# Shaping a minibinder for the ATP synthase epsilon chain

The starting design is a 71-residue minibinder that lays two helices against the ATP synthase epsilon chain of Brucella abortus. Every structure, gain, loss and tie described here is computed, not measured.

Target: MAQAFQFELVSPERLLLSAQVTEVVIPGSEGYLTALAGHSPLMTTIMPGVVSVKLADGKTDSYVVFGGFADITPQGCTVLAESATHVDDIDPADIQHRIDHARKVLEDASSNEHRTKAEIFLHQLMTLQGAILPA

Starting design: SEELSRERNEKEKALEIMAEKIPRFEANIERNAKRYSRAVYEGNTAEAAILSSILSIAMVILPEMKAEAAQ

The two are predicted to dock like this:
């Protein structure tokens, strides 16, 4: 039987999930990673993507995130999300609005460095949009 | 109401967790910046590109989280 550990998903607006889970899948900076109970300490930047958990009762719960940080320890995992929305609550218009805003940031970029960063972020949002919306 | 009180409590818990974790994430960003500088110096272009992407996202997001946590 899989061991449970504490998972917390936090945004500046509220605590979105605080639960015992057996598995967390995170869109980390070097790709998706899976955290289980007893996982070695690891910190990573959260890229736009989907955070998925398997609750202790066996149910799966998933959140769309648009950036953040994860702190993984043997005792638990904390995800600080800039913004997070449950997949059942995600609004395609919200994703599109984030893409539109990122396009404006790109258009308004005042340096090559700012432009490059805006292009990377926009591309990640478009990839996420294609990955989570039904065909 | 009870619902408004619960929502305020959840926000207070979220801000407390963020305040606890932000310094750890700042330290992680500083470490990755050193790794980036080393990768560039050594000519490790694959690692430098990965670290540049990581730092670009972190440097946009972390200040926003700090500003929100301070409110």
């Amino acid at each position: 039987m899989a061991q449970a550990f504490q998972f917390e998903l936090v945004s500046p607006e509220r605590l979105l999930l605080s639960a015992q889970v057996t598995e967390v899948v995170i869109p980390g900076s070097e790709g998706y990673l899976t955290a289980l109970a007893g996982h070695s300490p690891l910190m990573t930047t959260i890229m736009p993507g989907v955070v998925s958990v398997k609750l202790a009762d066996g149910k799966t719960d998933s959140y769309v995130v648009f950036g953040g940080f994860a702190d993984i320890t043997p005792q638990g995992c904390t995800v600080l999300a800039e913004s997070a929305t449950h997949v059942d609550d995600i609004d395609p218009a919200d994703i599109q609005h984030r893409i539109d805003h990122a396009r404006k940031v790109l258009e308004d970029a005042s340096s090559n460095e700012h432009r490059t960063k805006a292009e990377i972020f926009l591309h990640q949002l478009m990839t996420l949009q294609g990955a989570i919306l039904p065909a | 109401s009870e619902e408004l009180s619960r929502e305020r409590n959840e926000k207070e818990k979220a801000l407390e967790i963020m305040a606890e974790k932000i310094p750890r994430f700042e330290a992680n960003i500083e470490r990755n910046a050193k790794r980036y500088s080393r990768a560039v110096y050594e000519g490790n272009t694959a690692e430098a590109a990965i670290l540049s992407s990581i730092l670009s996202i972190a440097m946009v997001i972390l200040p926003e989280m700090k500003a929100e946590a301070a409110q």

Helix 1 follows target residues V10 to L15, then pairs its K21 and R24 with target D71. Helix 2 crosses target T45, M47 and E82. Both helices bring hydrophobic side chains to target F69 and L80. Each design modifies the incumbent, the best design so far.

## E to R at position 64

What does reversing this helix 2 charge do?

The design scores slightly above the start and becomes the incumbent. Glutamate sits near the equally negative target E82, whereas arginine meets target P12 and forms a salt bridge with E13. Exchanging repulsion for attraction probably helps.

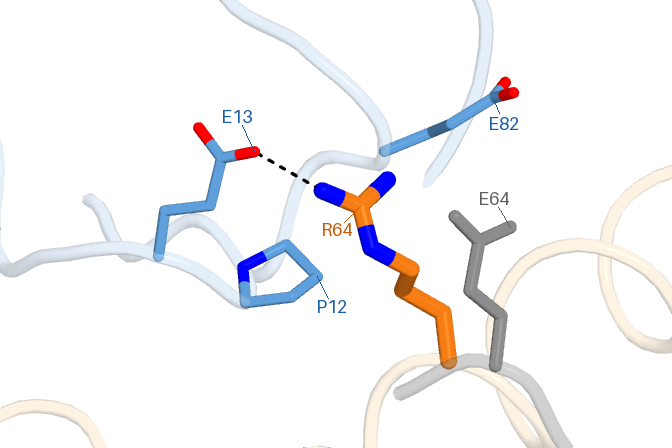
E to R at position 64, old side chain gray and new orange, with target P12, E13 and E82 in blue. Here and below, any dashes link polar atoms that lie close in one sampled model; only those that persist from model to model count as bonds in the text.

## A to H at position 49, I to W at 57, R to V at 64

How do these helix 2 substitutions fare?

They score below the incumbent. Tryptophan keeps target T45 and M47 and reaches F121, but histidine loses target T116 and valine forfeits the salt bridge. Their individual costs cannot be separated.

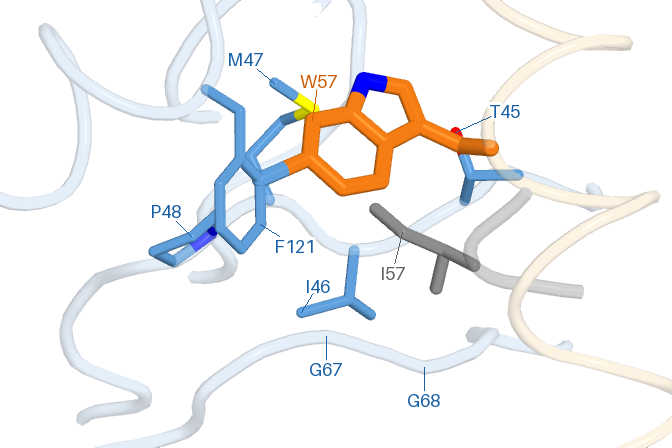
I to W at position 57, near target T45, M47 and F121.

## I to F at position 57

What about phenylalanine alone?

It ties, and the incumbent stays. The ring trades target T45 and M47 for G68 and F69, apparently an even exchange.

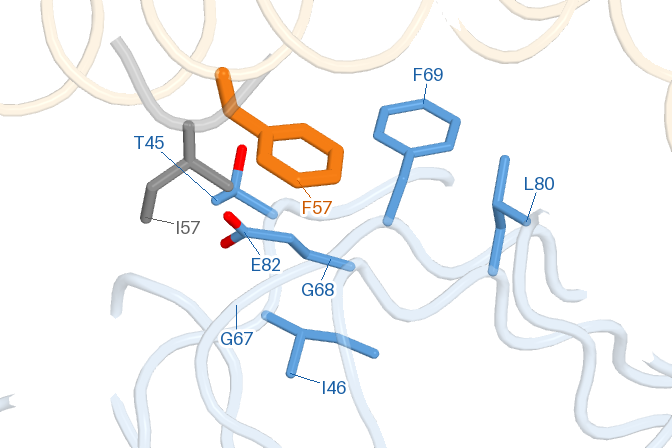
I to F at position 57, near target G67, G68 and F69.

## I to E at position 61

How does an acid fare here in helix 2?

The score is about level, so the incumbent stands. Glutamate hydrogen-bonds to the backbone of target G68, perhaps offsetting lost contact with L80 and repulsion from E82.

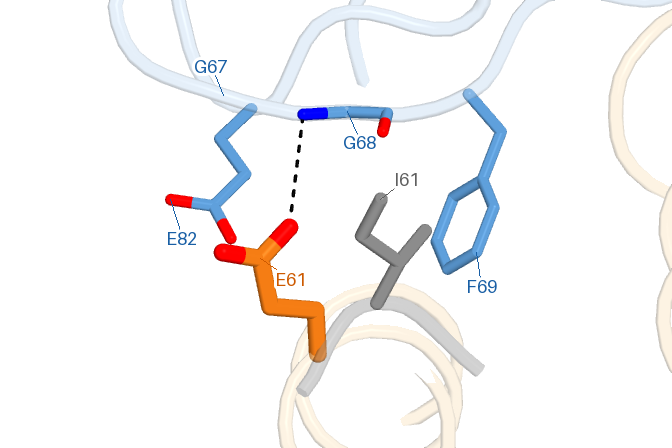
I to E at position 61, near target G68, F69 and E82.

## S to W at position 52, I to D at 61, M to Y at 65

What if helix 2 takes two rings and a short acid?

The design scores far below the incumbent. It replaces residues that engage target K117, F69 and L80, but cannot be placed reliably, leaving the cause unclear.

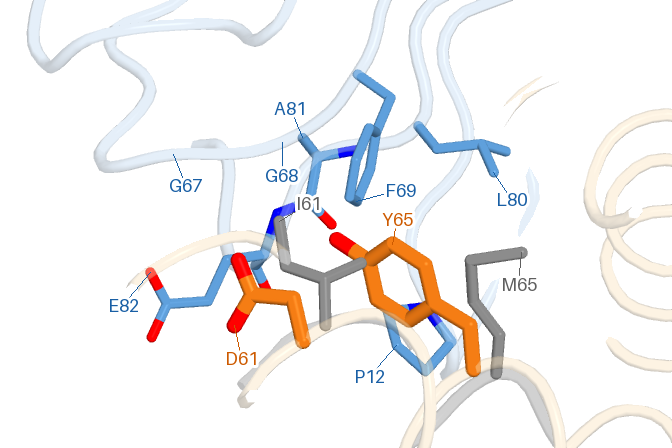
M to Y at position 65 and I to D at 61, near target F69 and L80.

## I to F at position 57, I to E at 61

What happens when these two are combined?

The pair is superior by the score and is carried forward. Binder F57 touches target T45 and F69, E61 retains target F69, and M65 gains target F69 and E82. Neither substitution helps alone, suggesting that they reseat helix 2 together.

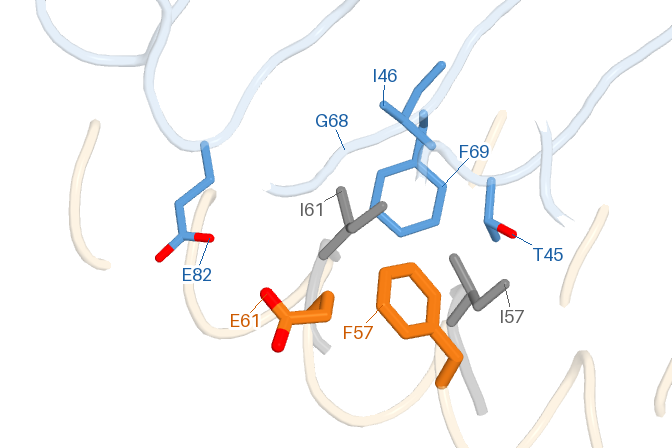
I to F at position 57 and I to E at 61, near target T45, F69 and E82.

## A to W at position 58

How does extra bulk affect this helix 2 site?

It scores below the incumbent. Alanine touches only target F69, while tryptophan also reaches P12, L80 and their neighbours. The binder shifts and its E10 loses a salt bridge to target R14, so the ring may fit only by displacing helix 1.

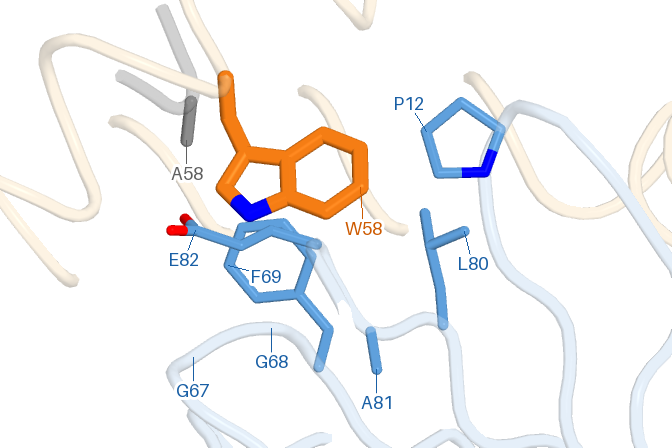
A to W at position 58, near target P12, F69 and L80.

## A to D at position 14, F to L at 57

What follows from one substitution in each helix?

The design is far inferior by the score, and its placement is uncertain. The original residues rest against target R14, T45 and F69. Aspartate may fit poorly in alanine's space, but neither substitution is isolated.

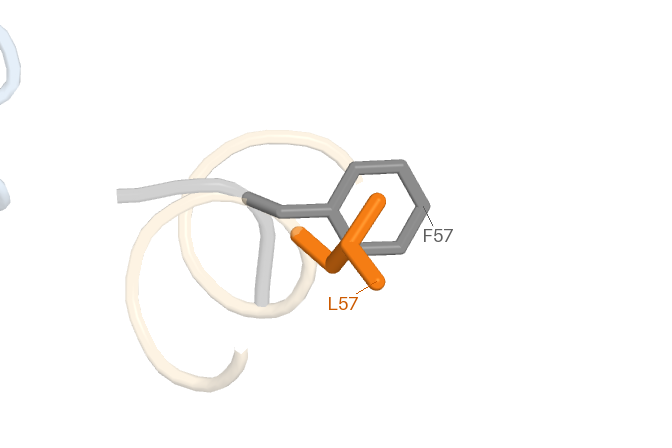
F to L at position 57, with no target residue near enough to draw.

## E to Y at position 10, L to W at 62, M to H at 65

How do three new rings fare?

They score far below the incumbent, with no dependable binding arrangement predicted. Losing the salt bridge to target R14 or crowding target F69, which binder L62 and M65 both touch, could be responsible.

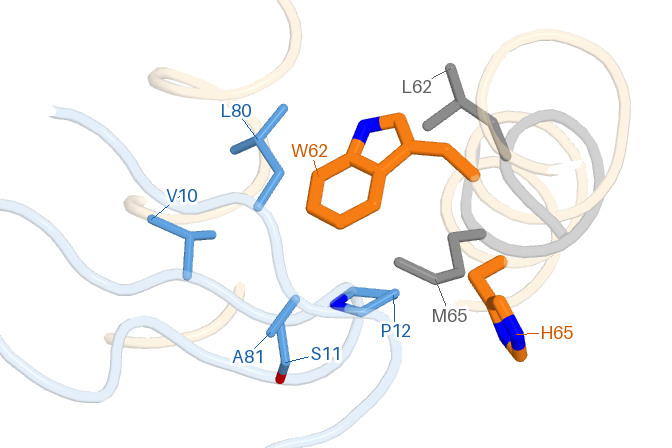
M to H at position 65 and L to W at 62, near target P12 and L80.

## S to D at position 56, A to Q at 58, A to E at 69

What if helix 2 becomes more polar?

The score falls far below the incumbent's. The original serine hydrogen-bonds to target K117, and the alanines lie by target F69 and P12. Larger polar groups may suit these spots poorly, though the new complex is too uncertain to tell.

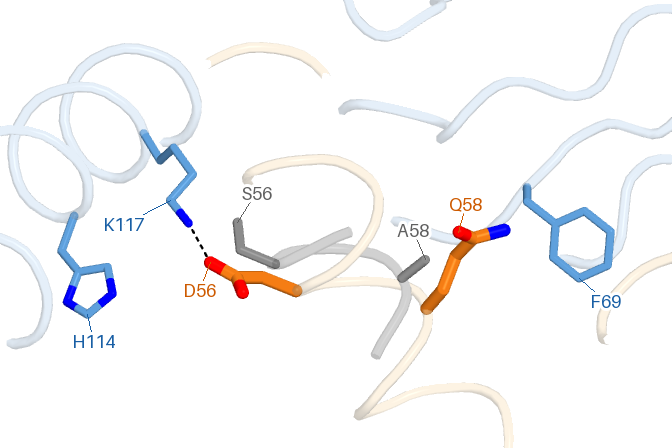
S to D at position 56 and A to Q at 58, near target F69 and K117.

## A to G at position 19, I to R at 50, E to L at 68

What comes of these substitutions across both helices?

The design scores above the incumbent and replaces it. In helix 2, arginine gives a previously idle position a salt bridge to target E30. Leucine keeps target P12, adds E82 and removes a negative charge near E13. Both plausibly suit this acidic surface. Binder position 19 makes no lasting contact either way.

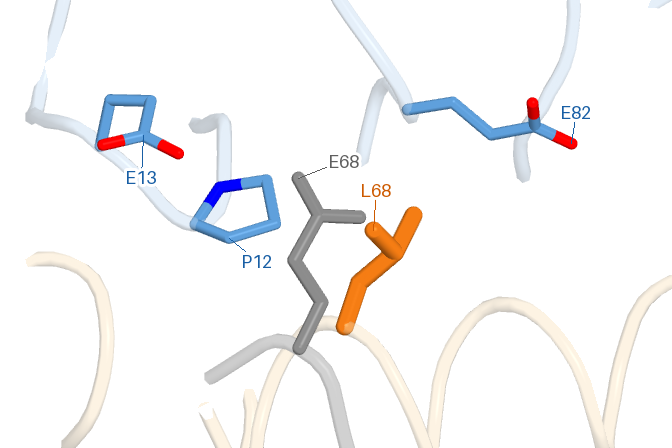
E to L at position 68, near target P12, E13 and E82.

## R to I at position 50, L to E at 68

What if these two revert while binder G19 remains?

The result is far inferior to the incumbent by the score. The bridge to target E30 disappears, as does leucine's contact with target E82. The preceding gain therefore seems to come from binder R50, L68 or both.

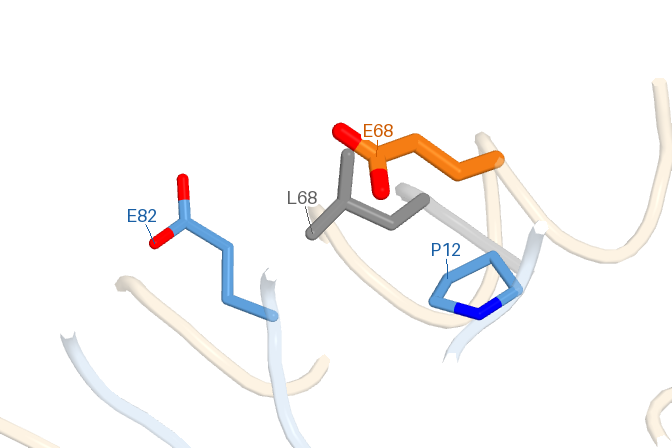
L to E at position 68, near target P12 and E82.

## V to P at position 60

What does proline do within helix 2?

It scores above the incumbent and is kept. Both residues only graze target K117, so direct contact does not explain this. Proline often bends helices, which might account for a new backbone hydrogen bond between binder S56 and target K117, and for binder F57 reaching target S29.

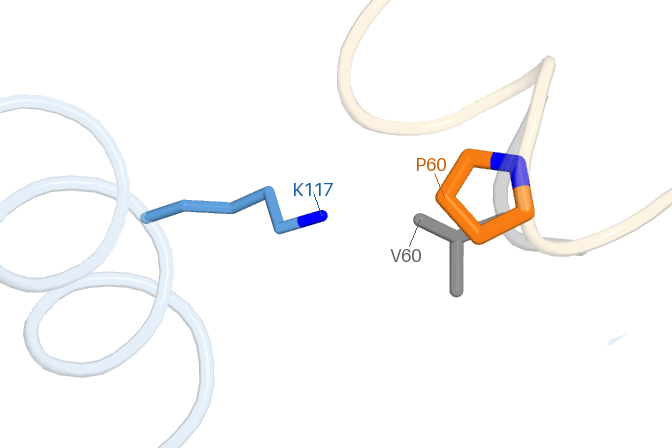
V to P at position 60, near target K117.

## F to H at position 25

How does a polar ring fare in helix 1?

It roughly matches the incumbent and is not kept. Histidine retains target M43 and F69 and adds A70 and D71, but binder K21 loses its bridge to target D71, possibly cancelling any benefit.

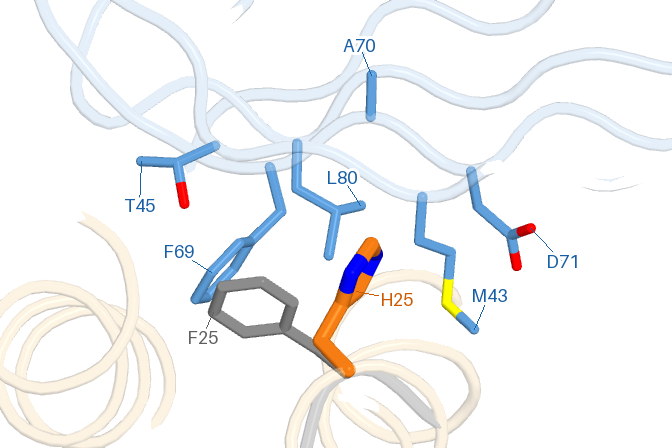
F to H at position 25, near target M43, F69 and D71.

## M to V at position 18, F to E at 57, A to M at 58

Where does this trio rank?

It scores far below the incumbent. In helix 1, valine loses methionine's contacts with target V10, P12 and L80. Glutamate hydrogen-bonds to target T45 but gives up the ring's other partners, including M47 and I120. Lost hydrophobic contact probably outweighs binder M58 reaching target M43 and F69.

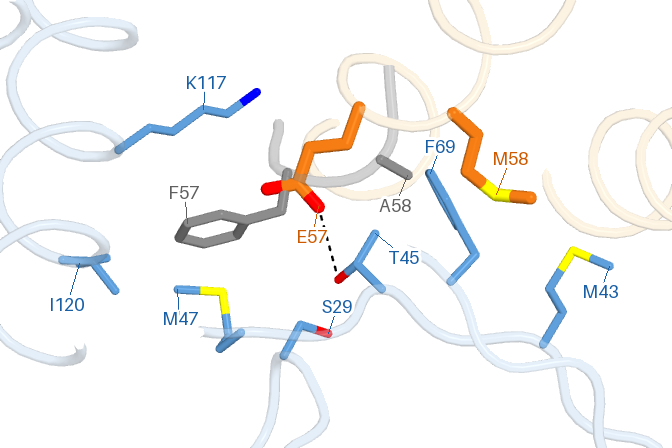
F to E at position 57 and A to M at 58, near target T45, M47 and F69.

## I to Y at position 22, S to Y at 52

What does a tyrosine in each helix do?

The design is inferior by the score. Binder position 22 moves from target F69 to L80, while Y52 turns a glancing contact with target E113 into a hydrogen bond. Leaving F69 may be the cost, though the effects are entangled.

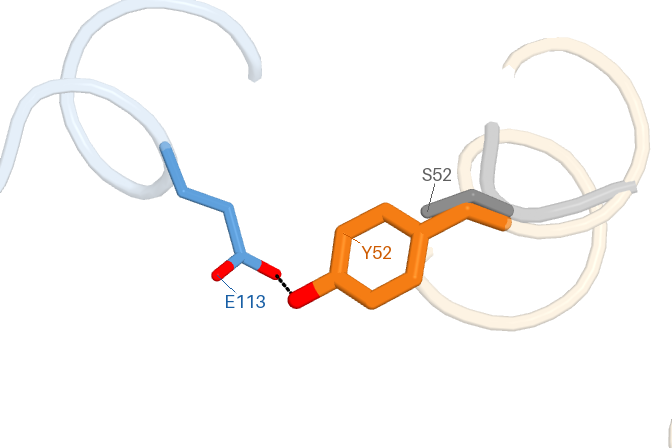
S to Y at position 52, near target E113.

## F to I at position 57

What if isoleucine returns here?

The score barely moves, and phenylalanine stays. Isoleucine holds target S29, T45 and M47 without reaching K117 or I120, suggesting that the ring's extra reach adds little in this setting.

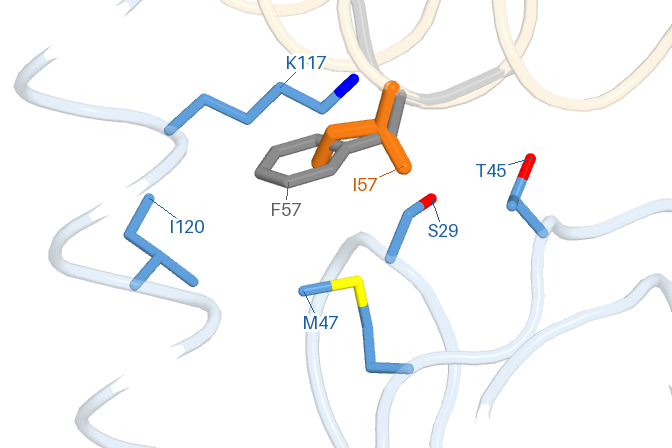
F to I at position 57, near target S29, T45 and M47.

## K to W at position 11, I to H at 17, M to F at 18

How does helix 1 respond to three rings?

The design scores far below the incumbent. All three positions keep their partners, with histidine adding a hydrogen bond to target E8 and phenylalanine touching target S11. However, binder K21 loses target D71 and binder R24 loses target M43, so the bulk may pry the helix away farther along.

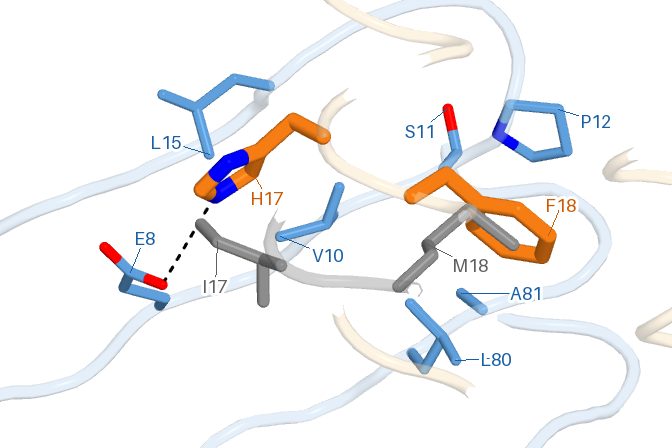
M to F at position 18 and I to H at 17, near target E8, V10 and L80.

## What the predictions favor

The best design is the one that introduces P60. It also carries G19, R50, F57, E61, R64 and L68, scores far above the start and has a confidently predicted interface.

Final design: SEELSRERNEKEKALEIMGEKIPRFEANIERNAKRYSRAVYEGNTAEAARLSSILSFAMPELPRMKALAAQ

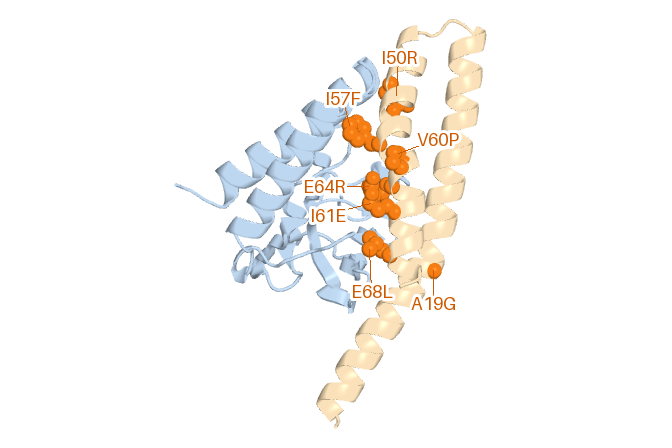
The final complex, target pale blue and binder pale orange, with side chains that differ from the start as orange spheres.

The predictions favor a hydrophobic centre, with binder M18, I22, F25 and M65 covering the patch around target F69 and L80. Phenylalanine or isoleucine at binder position 57 suits target T45 and M47.

Around that centre, they favor positive side chains facing the target's acids: binder K21 and R24 at target D71, R50 at target E30, and R64, which ends up paired with target E82. Leucine at 68 is favored alongside R50, and proline at 60 helps as a single substitution. Binder E61 hydrogen-bonds to the backbone of target G68, but its gain appears only when it arrives with F57.

The predictions disfavor tryptophan at 58. Less certainly, because the substitutions come in groups, they also argue against shortening M18, placing an acid at 57, adding several rings at once or sacrificing the surrounding salt bridges.